Client: The target is CoxG, an accessory protein of aerobic-type carbon monoxide dehydrogenase from Acidobacteriota: MKISGVYTLNVPQERAYALLQDPAILAKCMPGCEGLDRIAENQYAMRMKMVLASISGLFAGKVTIADPNPPTGYRLIVEGSGKIGFMKGDGVLMLSPAGSGATVHFEGDVQVGGTIASVGQRLLDTTSRMLIKRFFTRLAAESAQAGVERVAAD

The starting design is a 69-residue minibinder: GPPRPGDLRIPRVIPLSNGRRIRIETLVDPETVEGRVRVLEPDVTREEEEDVMEFQFLLKFLLFFLAIH

The two are predicted to dock like this:
């Protein structure tokens, strides 16, 4: 499944690149994320706590940040798997200046298998926009703490 | 937890590792974007609930990838 998107940030390109590359910032910007633990030079285990009714579980997926070209772009690979299925995303982020801020362009591919393949495109489209908004809202809050201007919410 | 007014509610049928197909509902809070999953079947085993929790994880990790993009 091919995906693409464009977002505008109210931070300069160099600072936007640094924030998007920072595993501590990414962990704070993703709802439910307990942290990203470095497992290799360019690889992290992203830990997430899942809650269903009164039970919970801790899960981890792999995040790879490859082909860095600061402050212009990098490749992002995410992989999650388990008993009932898997997902793999592979995309490239490209940043460019936009006034006093930056534009982030993404192009990539997503592969899904097993039970997760039962997700409809409608769910992905609807919830993706909501998560994107929350992610960048949190990124804006972190940019103010790191001396970078806040990101405007869509 | 139970649905609240304003939740985005997305029902679906998913296959579990034991081959059973069950009805679930994803609830998304429009304010916080917190997602929850409800199992709509009256009788599920703990192993079936664990399958649903893994489904929720894979979905959220997929949405993380999409959210950065």
């Amino acid at each position: 499944m091919k995906i693409s998107g464009v977002y505008t940030l109210n931070v300069p390109q160099e600072r936007a690149y640094a924030l998007l590359q920072d595993p501590a910032i990414l962990a704070k910007c993703m709802p439910g994320c307990e942290g990203l633990d470095r497992i290799a030079e360019n690889q992290y285990a992203m830990r997430m706590k899942m809650v269903l009714a009164s039970i919970s579980g801790l899960f981890a997926g792999k995040v790879t940040i490859a082909d860095p070209n600061p402050p212009t772009g990098y490749r992002l690979i995410v992989e999650g798997s388990g008993k009932i299925g898997f997902m793999k995303g592979d995309g490239v982020l490209m940043l460019s200046p936009a006034g006093s801020g930056a534009t982030v362009h993404f192009e990539g591919d997503v592969q899904v298998g097993g039970t997760i393949a039962s997700v409809g495109q409608r769910l992905l489209d609807t919830t993706s926009r909501m998560l994107i908004k929350r992610f960048f809202t949190r990124l804006a809050a972190e940019s103010a703490q790191a001396g970078v201007e806040r990101v405007a919410a869509d | 937890g139970p649905p609240r007014p304003g939740d985005l509610r997305i029902p679906r049928v998913i296959p579990l590792s034991n081959g059973r197909r069950i009805r679930i509902e994803t609830l998304v809070d429009p304010e916080t974007v917190e997602g929850r999953v409800r199992v709509l079947e009256p009788d599920v085993t703990r192993e079936e609930e664990e399958d649903v929790m893994e489904f929720q994880f894979l979905l959220k990790f997929l949405l993380f990838f999409l959210a950065i993009h």

What does the site look like?

Consultant: The binder lays its helix between the target's strands and helices, in a largely hydrophobic cleft lined by residues such as Met46, Val78, Met87 and Leu131. The binder's strands cover the target's helical side, around Thr115, Leu123 and Met130. All the structures and binding changes here are computational predictions, not observations. Each design is made from, and compared with, the best one so far, called the reference.

Client: Binder Glu49 touches target Leu52 and Ile55, while Phe61, further along the binder helix, sits among target Met46, Val78 and Met87. What does E49D+F61D do to target engagement?

Consultant: The prediction is far weaker engagement, with no reliable bound structure. Burying a carboxylate in place of the ring is probably costly, since it loses its water and meets mostly nonpolar groups, but the two mutations are not tested separately.

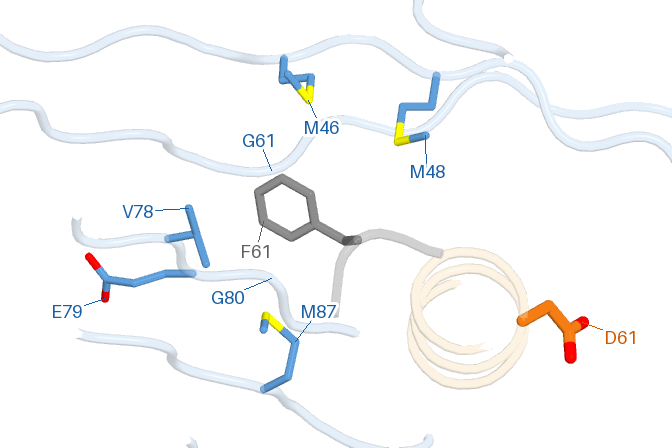
F61D laid onto the reference pose near target Met46, Val78 and Met87, with the old side chain gray, the new one orange and target residues blue. Throughout, dashed lines are the polar contacts of just the one model drawn; the text goes by what most predictions agree on, which may be fewer bonds.

Client: Binder Glu54 hydrogen-bonds to the backbone of target Lys83 and Ile84, and binder Lys60 lies against target Met30, Met48 and Met50. Is E54R+K60G worth pursuing for binding?

Consultant: No, it is predicted to bind far worse, and its placement is uncertain. Arginine cannot accept hydrogen bonds as glutamate does, and it brings positive charge toward target Lys83. Glycine removes packing and tends to destabilize helices. Either could be responsible.

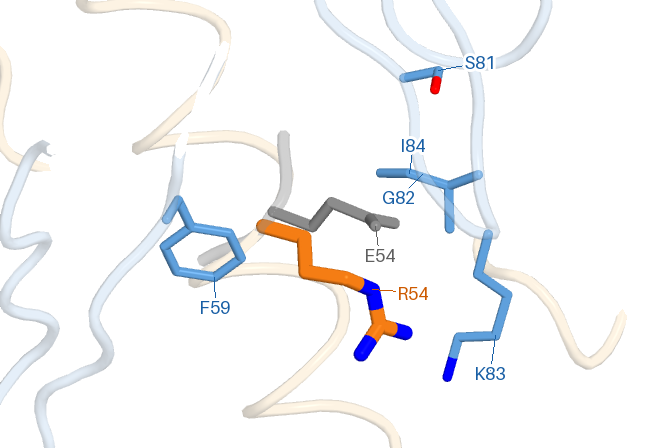
E54R laid onto the reference pose beside target Phe59, Lys83 and Ile84.

Client: Phe64, in the binder helix, contacts target Met30, Met46 and Val78. I'm curious whether F64M holds the target more firmly than the reference does.

Consultant: No, about as firmly in the model, so the reference stays. Methionine reaches the same residues, which suggests that a flexible hydrophobic chain can stand in for the ring.

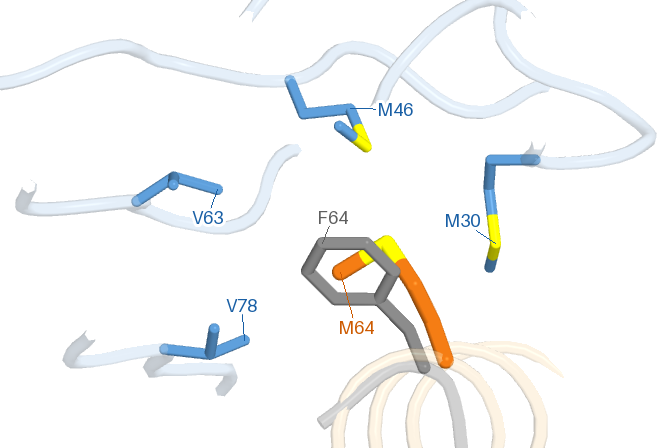
F64M with target Met30, Met46, Val63 and Val78.

Client: Binder Phe55 rests on target Thr115, Ile116 and Val119. Binder Ile68, at the helix end, meets target Leu76, Leu93 and Phe135. Predict the consequence of F55W+I68W.

Consultant: Probably weaker engagement. No dependable pose emerges to show the new contacts. Tryptophan may be too bulky at one or both positions.

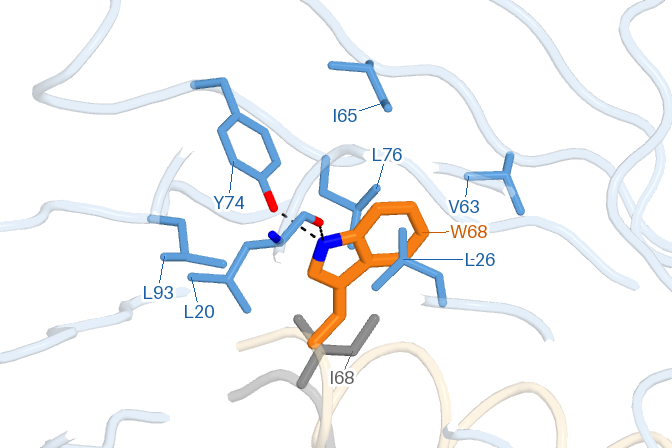
I68W among target Leu26, Tyr74, Leu76 and Leu93.

Client: Binder Phe65 lies across the target's strands, touching Ile3, Val78, Phe106 and Val110, among others. Is F65N worth pursuing?

Consultant: Not for binding, which is predicted to be about unchanged. Asparagine keeps contact with target Val78 and hydrogen-bonds to the backbone of that residue and of Gly89. Those bonds may make up for the lost hydrophobic packing.

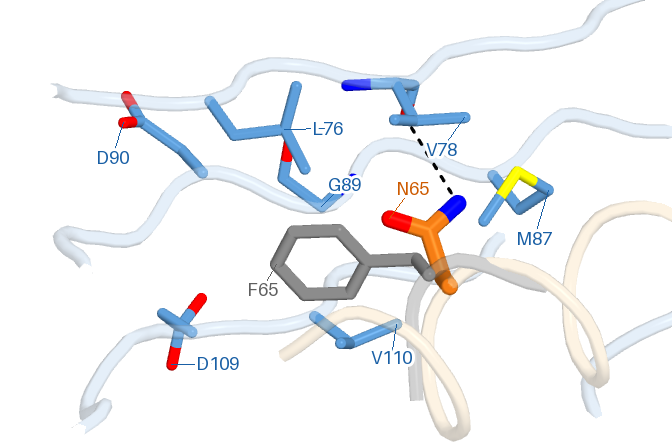
F65N with target Val78, Gly89 and Val110.

Client: Binder Leu63 faces Thr127 and Leu131 on a target helix. Does L63V leave the target bound more firmly?

Consultant: No, the computed hold is much the same. The shorter valine keeps target Leu131 but loses Thr127. Elsewhere the binder's helix gains contacts while its first strand loses some, and these may balance out.

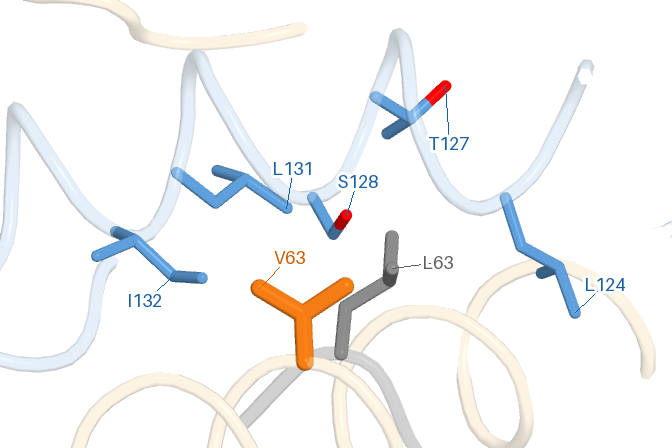
L63V beside target Thr127 and Leu131.

Client: Binder Leu58 nestles against target Gly85, Phe86 and Ile116, a helical turn from where binder Phe61 meets target Met46, Val78 and Met87. What follows from L58N+F61H?

Consultant: Probably far weaker engagement, with no trustworthy bound arrangement. Both mutations put polar groups in the middle of the hydrophobic face, where they may lack hydrogen-bond partners. Their separate effects are unknown.

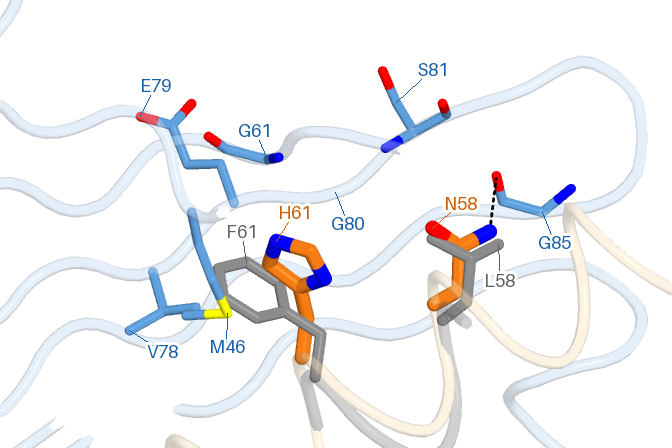
L58N+F61H with target Met46, Val78, Gly80 and Gly85.

Client: Ile10, on the binder's first strand, touches target Leu123. Is the I10F design worth taking further?

Consultant: Yes, it is predicted to bind far better, and it becomes the reference. Phenylalanine keeps target Leu123 and adds Arg122 and Thr126. The broad ring probably covers a stretch of target helix that isoleucine cannot span.

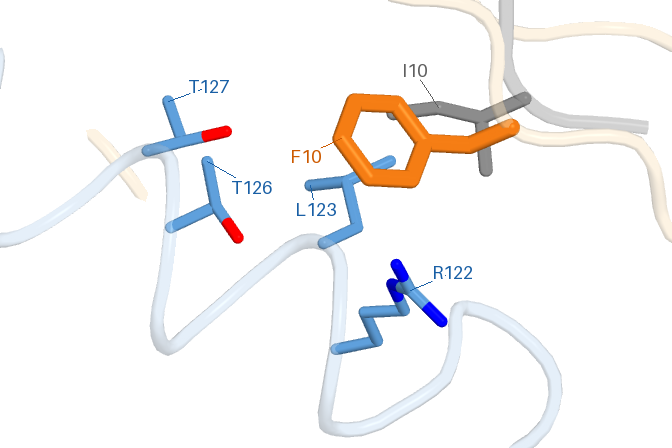
I10F against target Arg122, Leu123 and Thr126.

Client: Binder Met53 lies along target Met50, Ile55 and Phe59, and binder Phe64 now touches target Leu26 as well as Met30, Met46 and Val78. Would M53H+F64R grip more firmly than this reference?

Consultant: No, far less firmly by prediction, and the model cannot place it with confidence. Arginine is the likelier cause, because it puts a charge where phenylalanine and methionine both fit, though histidine may contribute.

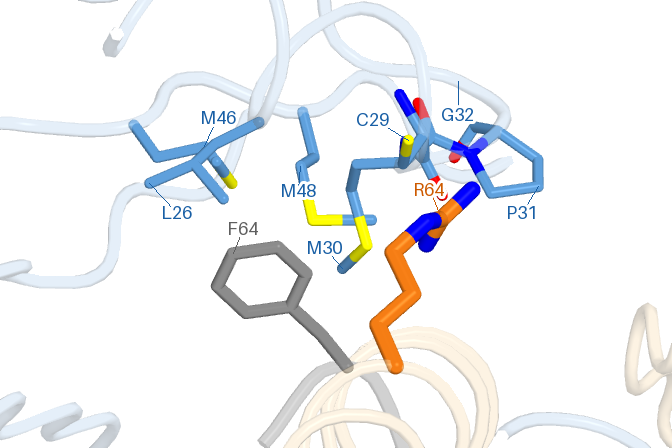
F64R laid onto the reference pose near target Leu26, Met30 and Met46.

Client: Binder Met53 also reaches target Leu52, Ser56 and Gly57. Predict the consequence of M53A alone.

Consultant: Probably no real change in engagement. Alanine retains only target Ile55 and Phe59, while binder Glu54 gains a hydrogen bond to the backbone of target Gly85. Methionine seems dispensable here, so a side chain that touches a lot need not contribute a lot.

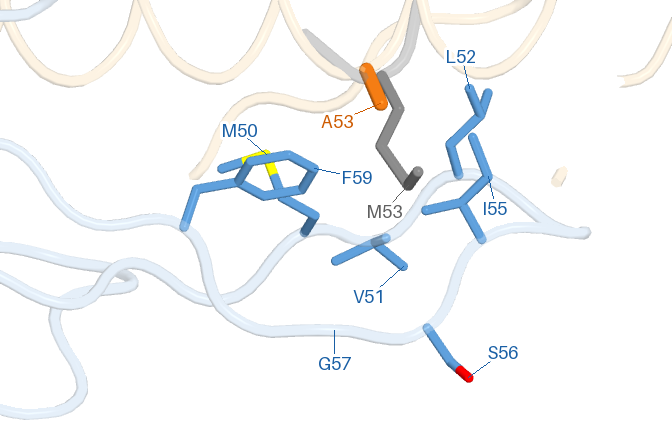
M53A with target Met50, Ile55 and Phe59.

Client: In this reference, binder Glu49 leans on target Ile55. Is E49K worth pursuing?

Consultant: Not for binding, which is expected to stay about level. Lysine touches target Leu52 and Ile55. Charge appears to matter little here, perhaps because the contact uses the side chain's hydrocarbon stem. That also points toward F61D as the main problem in E49D+F61D.

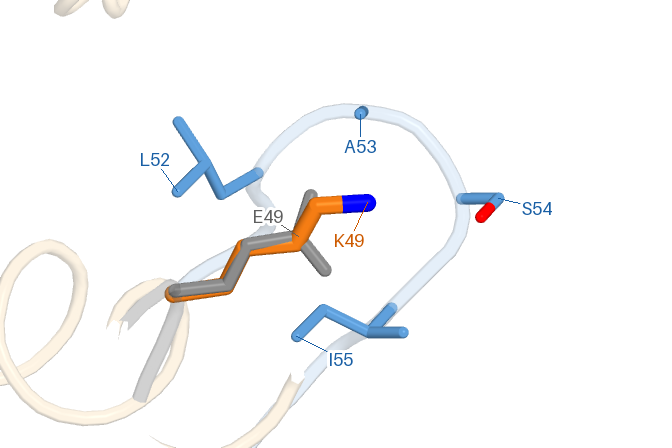
E49K beside target Leu52, Ser54 and Ile55.

Client: Binder Phe65 currently spans target Ile3, Val78, Gly89 through Gly91, and Val110. I'd like to know whether F65I holds the target more firmly.

Consultant: No, less firmly in the model. Isoleucine touches target Val78, Met87 and Gly89 but misses Ile3 and Val110. It plausibly gives up the ring's reach without the compensating hydrogen bonds that asparagine offers.

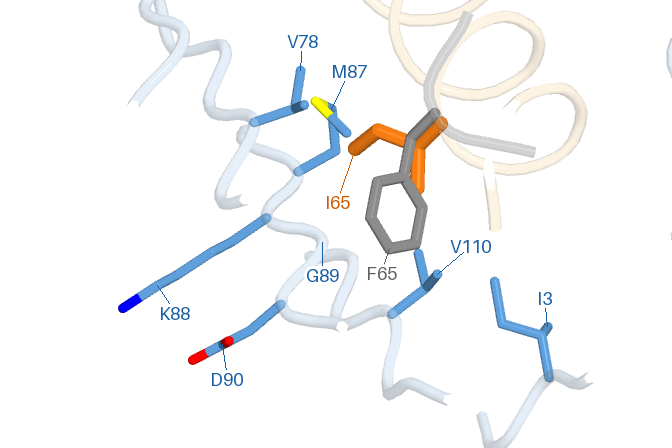
F65I with target Ile3, Val78, Met87, Gly89 and Val110.

Client: Gly35, on the binder's third strand, has no lasting contact with the target. What do you expect from G35V?

Consultant: Probably far stronger engagement, and it joins I10F in the reference. Valine only grazes target Thr127, which hardly explains so large a gain. Elsewhere, binder Val28 picks up target Met130 and binder Leu63 picks up target Leu124. Valine suits strands much better than glycine, so it may steady the binder's sheet in a shape that fits the target.

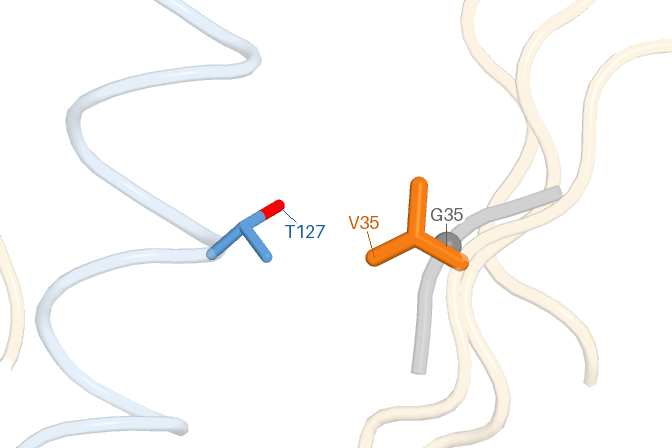
G35V near target Thr127.

Client: Ile14, on the binder's first strand, contacts target Thr115. Is I14V worth adopting?

Consultant: Not for binding, as the prediction hardly moves. Valine touches target Thr115 and Ser118, so the smaller branched side chain seems to do the same job.

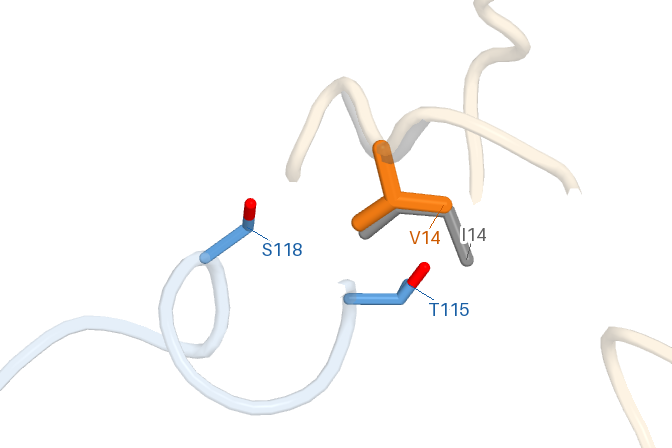
I14V with target Thr115 and Ser118.

Client: Leu66, late in the binder helix, sits against target Ile3, Leu124 and Ser128. Does L66A leave the target more firmly bound?

Consultant: No, the modelled hold is weaker. Alanine only brushes target Ile3, Ser128 and Ile132, and binder Phe55 and Leu59 both lose target Val119. Leucine probably fills a space between the target's strand and helix that a methyl group leaves open.

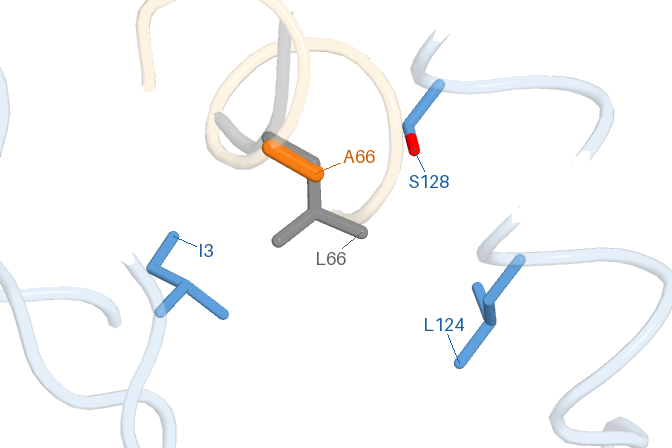
L66A with target Ile3, Leu124 and Ser128.

Client: Arg46, early in the binder helix, makes only glancing contact with target Ile55. Predict the consequence of R46E.

Consultant: Probably no change in engagement to speak of, so the reference keeps arginine. Glutamate settles against target Ile55, but this position at the edge of the site seems to accept either charge.

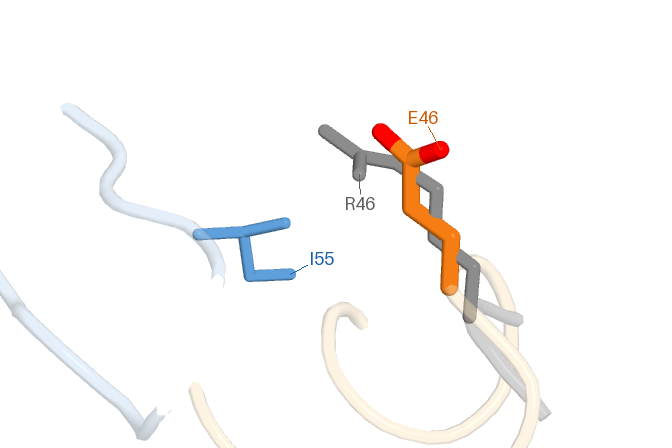
R46E beside target Ile55.

Client: Binder Phe55 touches target Thr115, Ile116 and Val119, and binder Phe61 has target Met46, Gly61, Val78 and Met87 among its neighbors. Is F55Y+F61L worth pursuing?

Consultant: Yes, it is predicted to bind better, and both mutations are carried forward. Tyrosine keeps target Thr115 and Ile116, while leucine contacts target Met48, Gly61 and Met87. Binder Phe57 also gains target Gly61, and binder Lys60 gains target Met30. Unlike aspartate or histidine, leucine keeps binder position 61 nonpolar, and it may let the helix seat more closely. Neither mutation is tested alone, so the credit belongs to the pair.

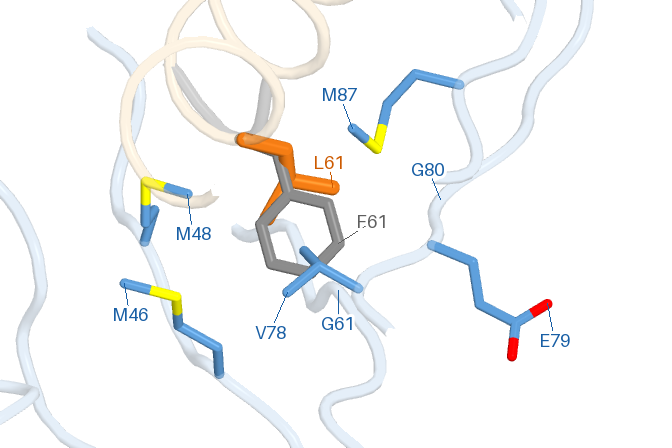
F61L among target Met46, Met48, Gly61 and Met87.

Client: Which design is best overall?

Consultant: The one carrying I10F+G35V+F55Y+F61L. It is predicted to bind far better than the start, and its interface is modelled with confidence. Its sequence is: GPPRPGDLRFPRVIPLSNGRRIRIETLVDPETVEVRVRVLEPDVTREEEEDVMEYQFLLKLLLFFLAIH

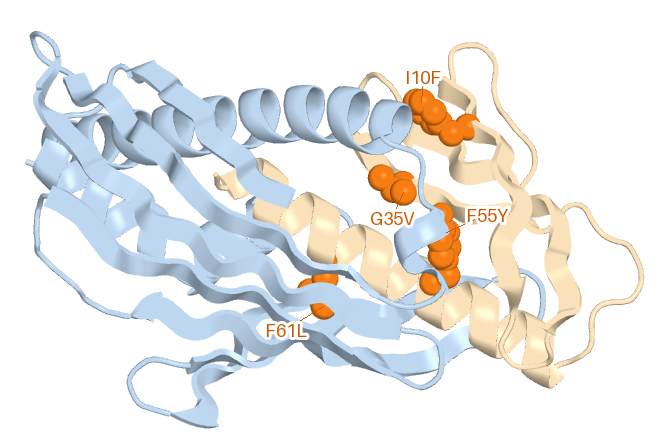
The whole final complex, with the target pale blue, the binder pale orange and the side chains that differ from the start as orange spheres.

Client: So what does this target want from a binder?

Consultant: The predictions favor a helix with a well-fitted hydrophobic face, supported by strands that cover the target's helical side. On the binder's strands, they favor an aromatic ring at position 10 and valine over glycine at 35. On its helix, they favor leucine over alanine at 66, and phenylalanine or methionine at 64. Position 65 takes either phenylalanine's reach or asparagine's hydrogen bonds to the target backbone, while isoleucine falls short.

With evidence only from paired mutations, they also favor nonpolar residues at binder positions 58 and 61, with Leu61 alongside Tyr55 the best combination tried. The same caution applies to keeping binder Glu54 against the target's Lys83 loop and binder Lys60 against its methionines. Binder positions 14, 46, 49, 53 and 63 tolerate the single mutations tried, without a clear gain.

The predictions argue against charged or unpartnered polar groups at binder positions 58, 61 and 64, against arginine at 54 combined with glycine at 60, and against tryptophan at both 55 and 68.